Designing a minibinder against a bacterial SET domain-containing protein

The target is a SET domain-containing protein from bacteria, possibly a single domain of it: MISNESDARFYVAKSTIKGAGKGLFAKIAIAKGDKLEVLGVLVPAKSLADRCTTYADAYKFRIGKYLLIPTGLGGIANHCDTPNAKKIIKGSRVYLSALRDINKGEEVLYIYGAYAQKRFLKG

The starting minibinder: DEEERLYIAIMRLWMKIVEKAKPEQEPFLERLIGLVEFVVDRPENPKNLAIMRIIKERIDKVKDPELKKDLQELFKLLQQYSKLVNQ

Backbone model:
């Protein structure tokens, strides 16, 4: 049984990215432009809630002076510099939108924003 | 796919620029990336025209010729991408 907040188009499995743990995968073909909303909780950047959730820093999405801390499938997608999805922001909502058709079984991958790259991928 | 190509080209070029950045250029690039990401992440936002002008004005003031050349290329890609996704 897929848990609450799941989307039937996707499933979670071991990432194809070495060292990334789990990743998000297409359960069915995903058409270019289709979106997955990144559900989560908005907190002010540098607030107590932000500082108390540093374990999730790599997954937070910046929206102006707020951070979206993901609680659903959208937060599981990993970074790749050859992505098949892009981040789209509308108001206070974040989506992962397919850059091209994503085949069944293919991992959903996007490019992290500069904030996440500095904190998570900083070599 | 032209949208995919432009998006990836923009993101790869930005990463290259940041990786090559001198320490004194980092504060400038941090401010510039905020504007670039705004335009890329919000393709339909009406503020993008003004933001693109600001990006160009800041690039025009860059003195380092290698950085300026790279940023000018980035700006051309951004223009192409914005035009494509808003059609």
């Amino acid at each position: 049984m897929i848990s609450n907040e799941s989307d039937a188009r996707f499933y979670v499995a071991k990432s194809t990215i070495k060292g990334a743990g789990k990743g998000l995968f297409a359960k069915i073909a995903i058409a270019k432009g289709d979106k997955l909303e990144v559900l989560g909780v908005l907190v002010p950047a540098k607030s107590l809630a932000d500082r108390c959730t540093t374990y999730a820093d790599a997954y937070k999405f910046r929206i102006g002076k707020y951070l979206l801390i993901p609680t659903g499938l959208g937060g599981i997608a990993n970074h790749c510099d050859t992505p098949n999805a892009k981040k789209i922001i509308k108001g206070s909502r974040v989506y992962l939108s397919a850059l091209r058709d994503i085949n069944k079984g293919e991992e959903v991958l996007y490019i992290y924003g500069a904030y996440a790259q500095k904190r998570f991928l900083k070599g | 796919d032209e949208e995919e190509r432009l998006y990836i080209a923009i993101m790869r070029l930005w990463m290259k620029i940041v990786e090559k950045a001198k320490p004194e250029q980092e504060p400038f690039l941090e401010r510039l990336i905020g504007l670039v990401e705004f335009v890329v992440d919000r393709p339909e936002n009406p503020k993008n025209l003004a933001i693109m002008r600001i990006i160009k004005e800041r690039i025009d003031k860059v003195k380092d010729p290698e950085l300026k050349k790279d940023l000018q290329e980035l700006f051309k890609l951004l223009q192409q991408y914005s035009k494509l996704v808003n059609q």

All structures and outcomes are computed rather than measured, with each change in predicted binding reflecting how a structure prediction model scores the variant's interface.

1. The first variant changes the binder's E to K at position 3, P to Y at position 43 and Y to W at position 81, and is inferior to the start by the score. Originally, E3 forms salt bridges with the target's K32 and K86, P43 rests against target I88, and Y81 hydrogen-bonds to target K86. The variant cannot be placed reliably. Repulsion between lysines is plausible, but any of the substitutions could contribute.

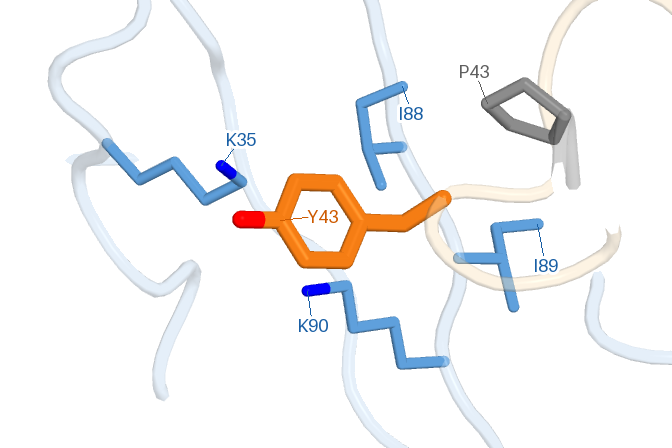
P to Y at position 43, overlaid on the earlier pose near target K35, I88, I89 and K90, with the old side chain gray, the new one orange and target residues blue. Dashes in these pictures mark polar contacts in a single prediction; the discussion ignores those that don't recur across predictions.

2. Substituting E to Y at position 3, I to T at position 8 and R to E at position 42 gives a far inferior score. In the start, E3 pairs with two target lysines, I8 lies against target P83, and the loop residue R42 meets target I89. No dependable pose emerges, so lost charge pairing and reduced nonpolar contact are only possible causes.

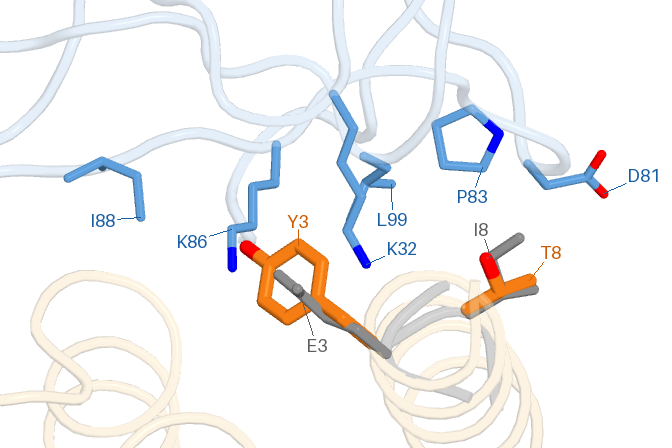
E to Y at position 3 and I to T at position 8, overlaid on the earlier pose near target K32, P83 and K86.

3. A single substitution, D to N at position 41, is inferior by the score. D41, in the binder's second helix, forms a salt bridge with target K87 and sits against target I89, sharing a backbone hydrogen bond with it. The new pose is uncertain, but asparagine is similar in size and neutral, which suggests that the negative charge matters.

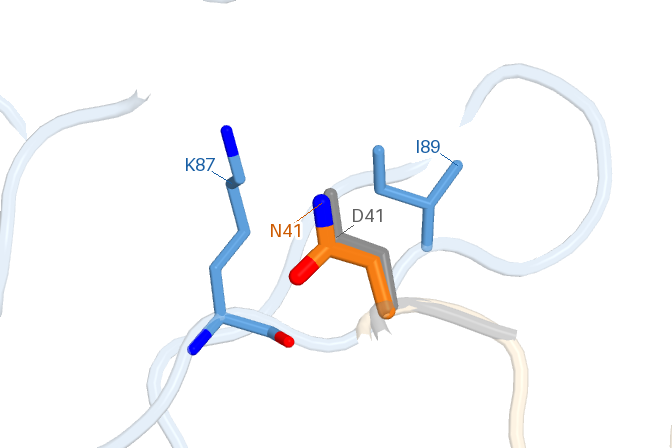
D to N at position 41, with target K87 and I89.

4. With D to P at position 41, the design is far inferior by the score, and its placement is again unresolved. Proline cannot pair with target K87 either. It also lacks a backbone NH and tends to distort helices, so it may disturb the backbone bond to target I89, which would explain why it costs more than asparagine.

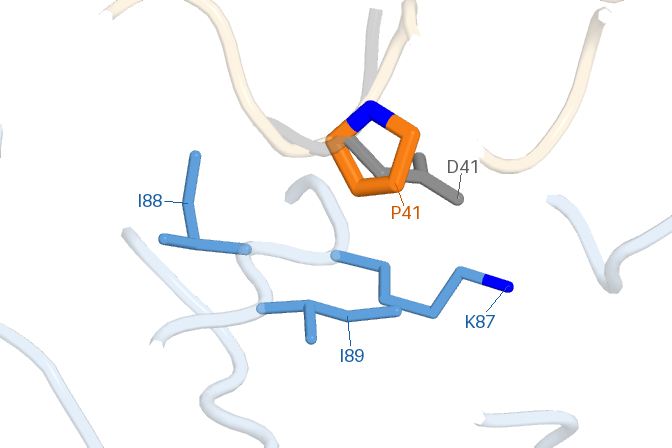
D to P at position 41, with target K87, I88 and I89.

5. Combining E to L at position 3, D to P at position 41 and Y to S at position 81 proves far inferior by the score. These substitutions replace the binder's partners for target K32, K86 and K87, and no trustworthy pose results. Since the proline alone causes a large drop, little can be learned about the other two.

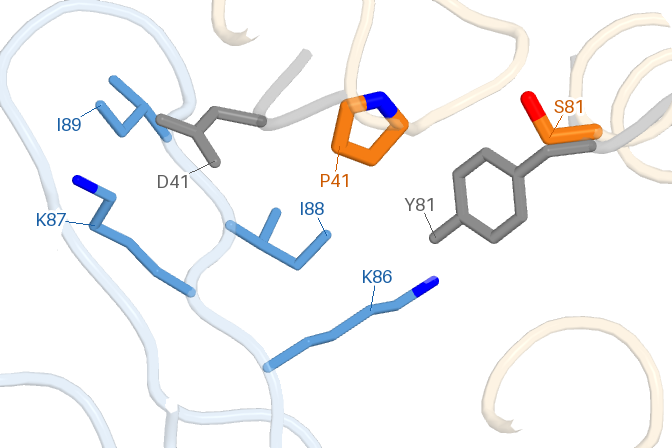
D to P at position 41 and Y to S at position 81, overlaid on the earlier pose near target K86, K87, I88 and I89.

6. The variant with R to Q at position 12, W to A at position 14 and L to V at position 32 is far superior by the score and becomes the running best. Q12 keeps arginine's hydrogen bond to the backbone of target D81. W14 has no stable target contact, while A14 grazes target A114; binder position 32 has none before or after. Elsewhere, binder D1, Y7 and M15 gain packing against target K32, I111 and A114 respectively, and binder I33 leaves A114. Removing the bulky tryptophan may let the first helix settle closer, although no substitution is tested alone.

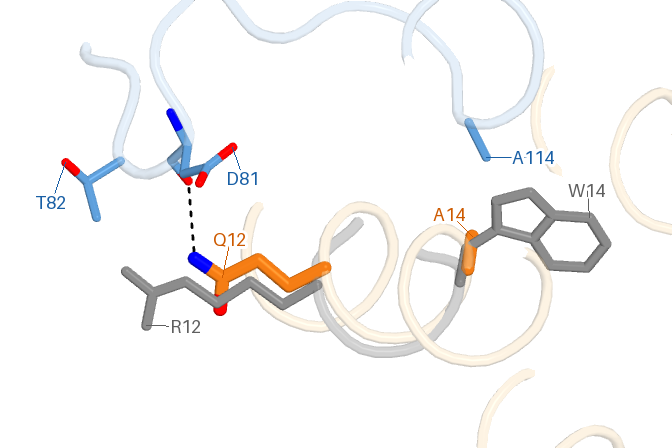
R to Q at position 12 and W to A at position 14, with target D81, T82 and A114.

7. Changing M to Y at position 11, Q to K at position 12 and V to I at position 18 leaves the score about level, and the running best stands. Y11 covers target I111 as methionine does, K12 loses the bond to target D81, and I18 adds target K118 to valine's contacts with A114 and Y115. Binder D1 stops packing against target K32, and binder E26 loses its hydrogen bond to target Y115. The effects may be small or may cancel.

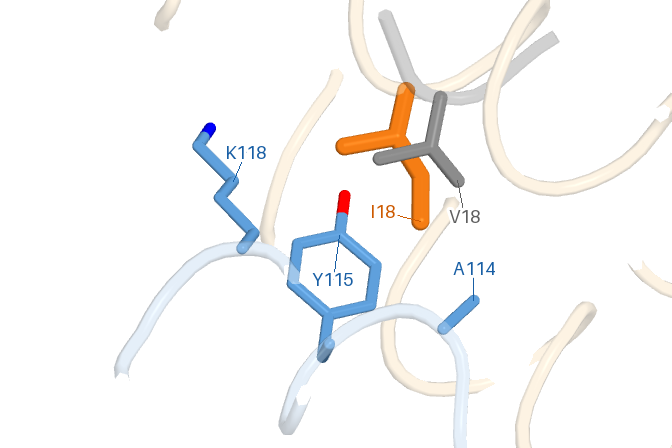
V to I at position 18, with target A114, Y115 and K118.

8. Together, Y to H at position 7, M to E at position 11 and V to I at position 18 are far inferior by the score. H7 keeps tyrosine's contacts with target K86 and I111 but loses L99. E11 stays on target I111, adding G113 and a hydrogen bond to the A114 backbone, while I18 again reaches target K118. Binder D1 and E3 both lose their salt bridges to target K32. Those losses, and a charge placed against nonpolar I111, may outweigh the new bond.

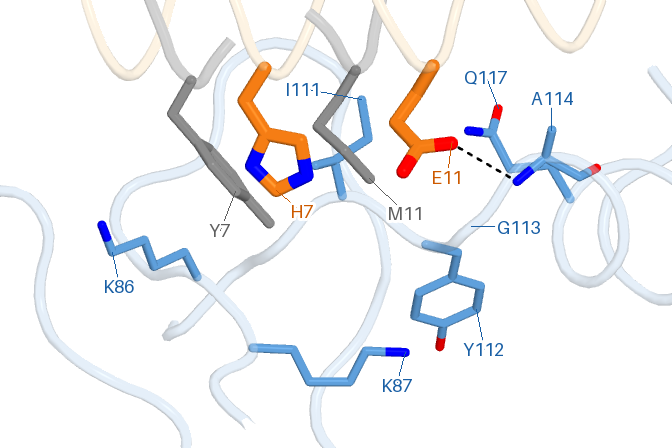
Y to H at position 7 and M to E at position 11, with target residues including K86, I111, G113 and A114.

9. Next come E to V at position 3, Y to F at position 7 and L to Q at position 29, and the result is inferior by the score. V3 gives up both salt bridges and only brushes target K86, whereas F7 preserves tyrosine's packing. Q29 hydrogen-bonds to target Y115 instead of packing against it, binder E26 loses its own bond to Y115, and binder E30 gains a salt bridge with target R119. The missing acid at position 3 is a reasonable suspect.

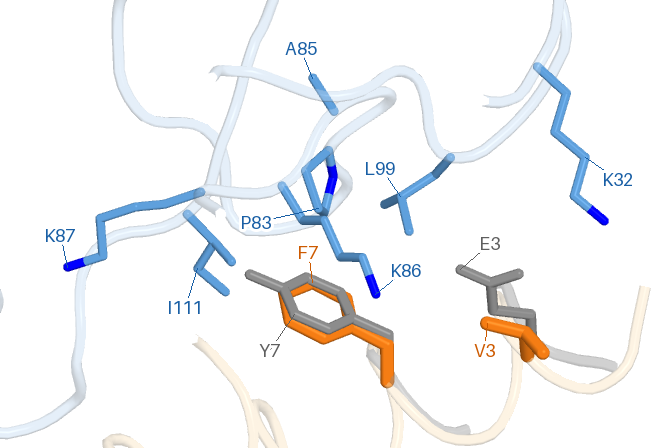
Y to F at position 7 and E to V at position 3, with target residues including K32, K86, L99 and I111.

10. On its own, E to R at position 4 is far inferior by the score. In the running best, E4 lies against target L99 and R100 and forms a salt bridge with R100. The variant has no reliable pose, probably because reversing the charge turns that attraction into repulsion between arginines.

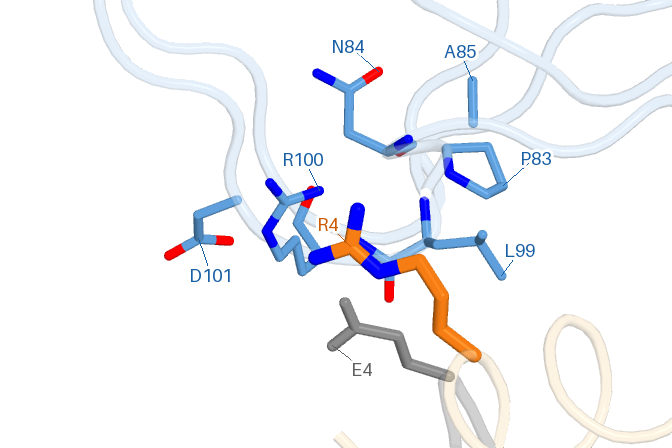
E to R at position 4, overlaid on the earlier pose near target P83, L99 and R100.

11. The substitution M to A at position 15 is superior by the score and is carried into the running best. M15, on the first helix, presses against target A114, Q117 and K122, whereas alanine only skims A114 and Q117. Binder D1 also loses its packing against target K32. The contacts do not explain the gain; perhaps alanine relieves crowding or steadies the helix.

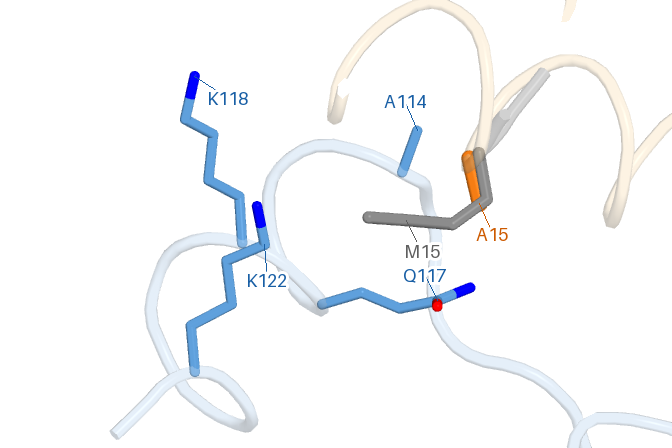
M to A at position 15, with target A114, Q117, K118 and K122.

12. A variant carrying M to R at position 11, E to F at position 26 and L to V at position 29 is inferior to the new running best by the score. R11 still meets target I111 but brings a positive charge near target K87. F26 loses glutamate's hydrogen bond to target Y115 and salt bridge with K118, retaining only faint contact. Position 29 touches Y115 lightly either way. Either charge change could account for the decline.

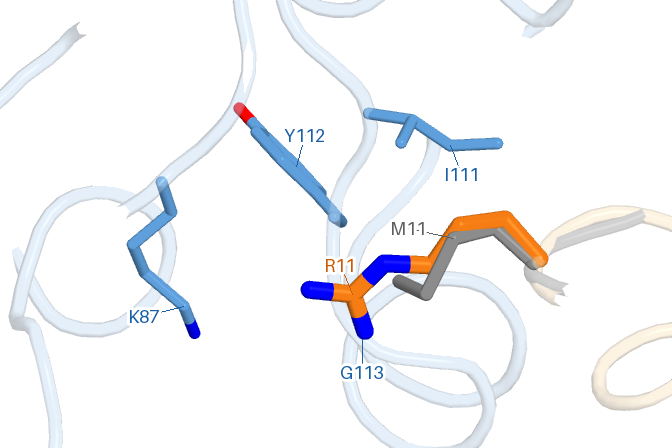
M to R at position 11, with target K87, I111, Y112 and G113.

13. Substituting M to I at position 11, E to L at position 37 and E to Q at position 44 makes the design far inferior by the score. Beforehand, M11 rests on target I111, E37 lies over target G113 and hydrogen-bonds to the A114 backbone, and E44 just reaches target K90. The variant's pose is uncertain. Leucine's side chain cannot accept a hydrogen bond, and branched isoleucine may fit less well than flexible methionine, but neither effect is isolated.

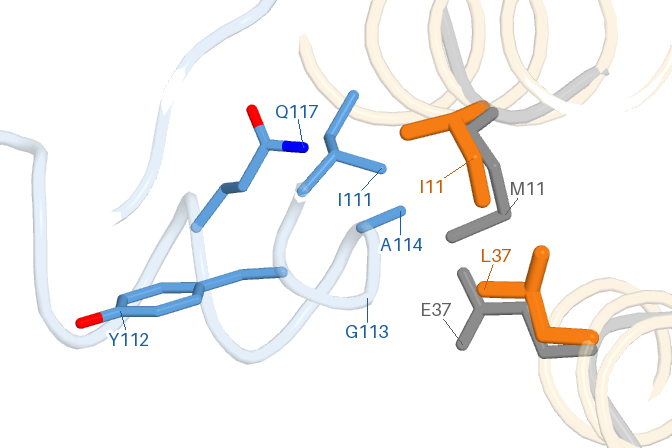
E to L at position 37 and M to I at position 11, overlaid on the earlier pose near target I111, G113 and A114.

14. With I to Y at position 8, Q to R at position 12 and R to K at position 42, the score is far inferior. Y8 keeps the contact with target P83, adding T82 and a hydrogen bond to the P83 backbone, while K42 stays against target I89. R12 loses glutamine's bond to target D81 and makes only glancing contacts. That loss may contribute, but arginine makes the same bond in the start, so the size of the drop remains unexplained.

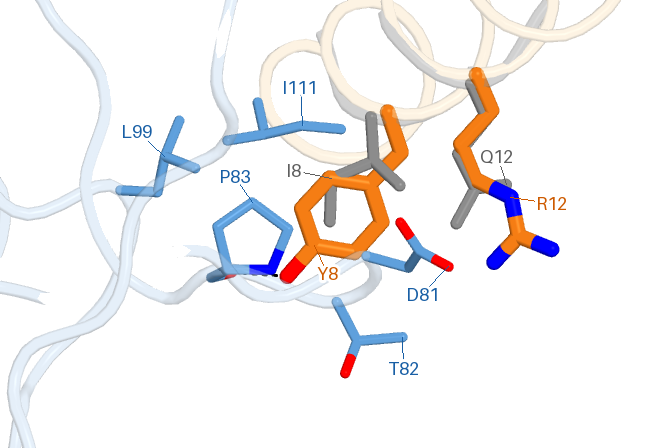
I to Y at position 8 and Q to R at position 12, with target residues including D81, T82 and P83.

15. The combination of A to Q at position 14, V to I at position 18 and E to K at position 30 is far inferior by the score. Each position keeps its target neighbours: A114 lightly for 14; A114, Y115 and K118 for 18; and Y115 for 30. Only binder E4's packing against target R100 disappears, so the contacts say little. A lysine may be unwelcome beside the target helix bearing K118, or position 14 may need to stay small.

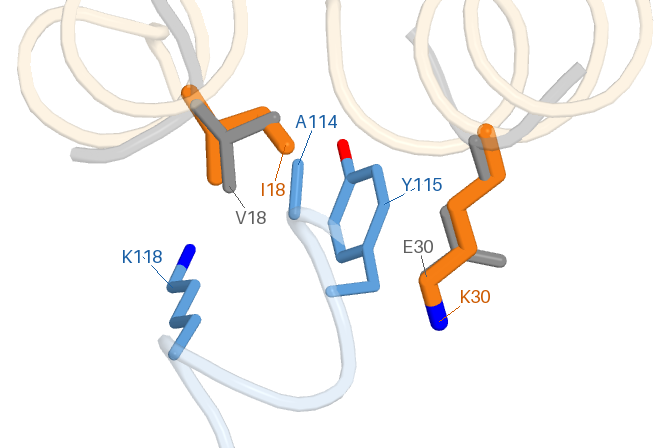
V to I at position 18 and E to K at position 30, with target A114, Y115 and K118.

16. Changing E to D at position 19 leaves the score essentially unchanged, and the substitution is not kept. E19 lies against target K122, which the shorter aspartate hardly reaches. Close packing here seems dispensable, at least while the negative charge remains.

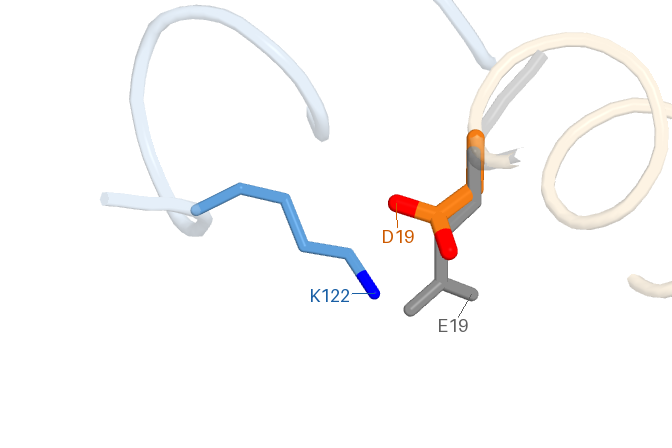
E to D at position 19, with target K122.

17. The variant with E to I at position 4, I to L at position 8 and E to T at position 26 is inferior by the score. I4 trades the salt bridge with target R100 for nonpolar contact with L99, and L8 stays on target P83. T26 loses the hydrogen bond to target Y115 and the salt bridge with K118. Losing these charge pairs is the likeliest cause, though their shares cannot be separated.

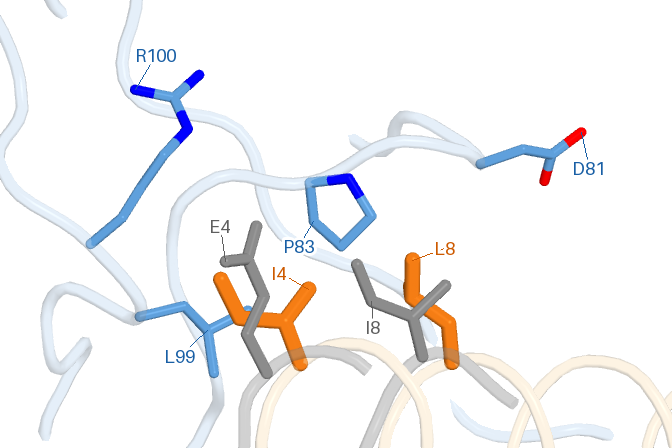
E to I at position 4 and I to L at position 8, with target D81, P83, L99 and R100.

The overall best is variant 11, which carries R to Q at position 12, W to A at position 14, M to A at position 15 and L to V at position 32. It is far superior to the start by the score, and its interface is predicted with confidence.

Its sequence: DEEERLYIAIMQLAAKIVEKAKPEQEPFLERVIGLVEFVVDRPENPKNLAIMRIIKERIDKVKDPELKKDLQELFKLLQQYSKLVNQ

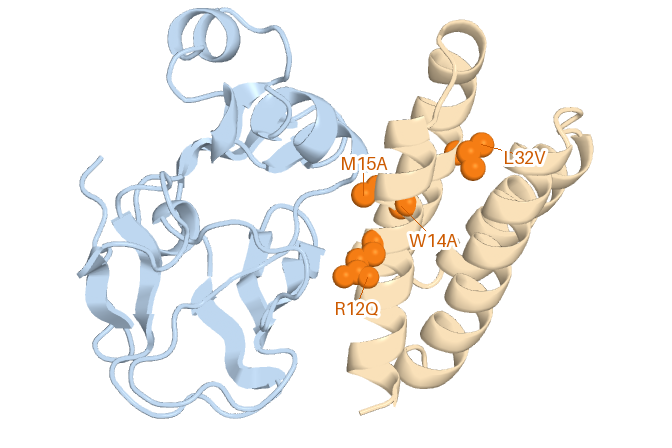
The whole final complex, with the target pale blue, the binder pale orange and side chains that differ from the start as orange spheres.

Against this target, the predictions favor a binder that presents acidic side chains to the site's lysines and arginine. Single substitutions give the clearest support for binder E4 opposite target R100 and binder D41 opposite target K87. Combined substitutions suggest keeping binder E3 for target K32 and K86, E26 for target Y115 and K118, and E37 for the target's A114 backbone.

Among these acids, the modelled interface favors uncharged packing: an aromatic ring at binder position 7 against target K86, L99 and I111, isoleucine at 8 against P83, methionine or possibly tyrosine at 11 against I111, and valine at 18 against A114 and Y115. Alanine is preferred to methionine at 15, while Q12, A14 and V32 are supported only as a group. The predictions argue against removing or reversing the paired acids and against proline at 41, and more tentatively against a charge at 11 or bulk at 14. Extra contacts alone do not ensure stronger predicted binding.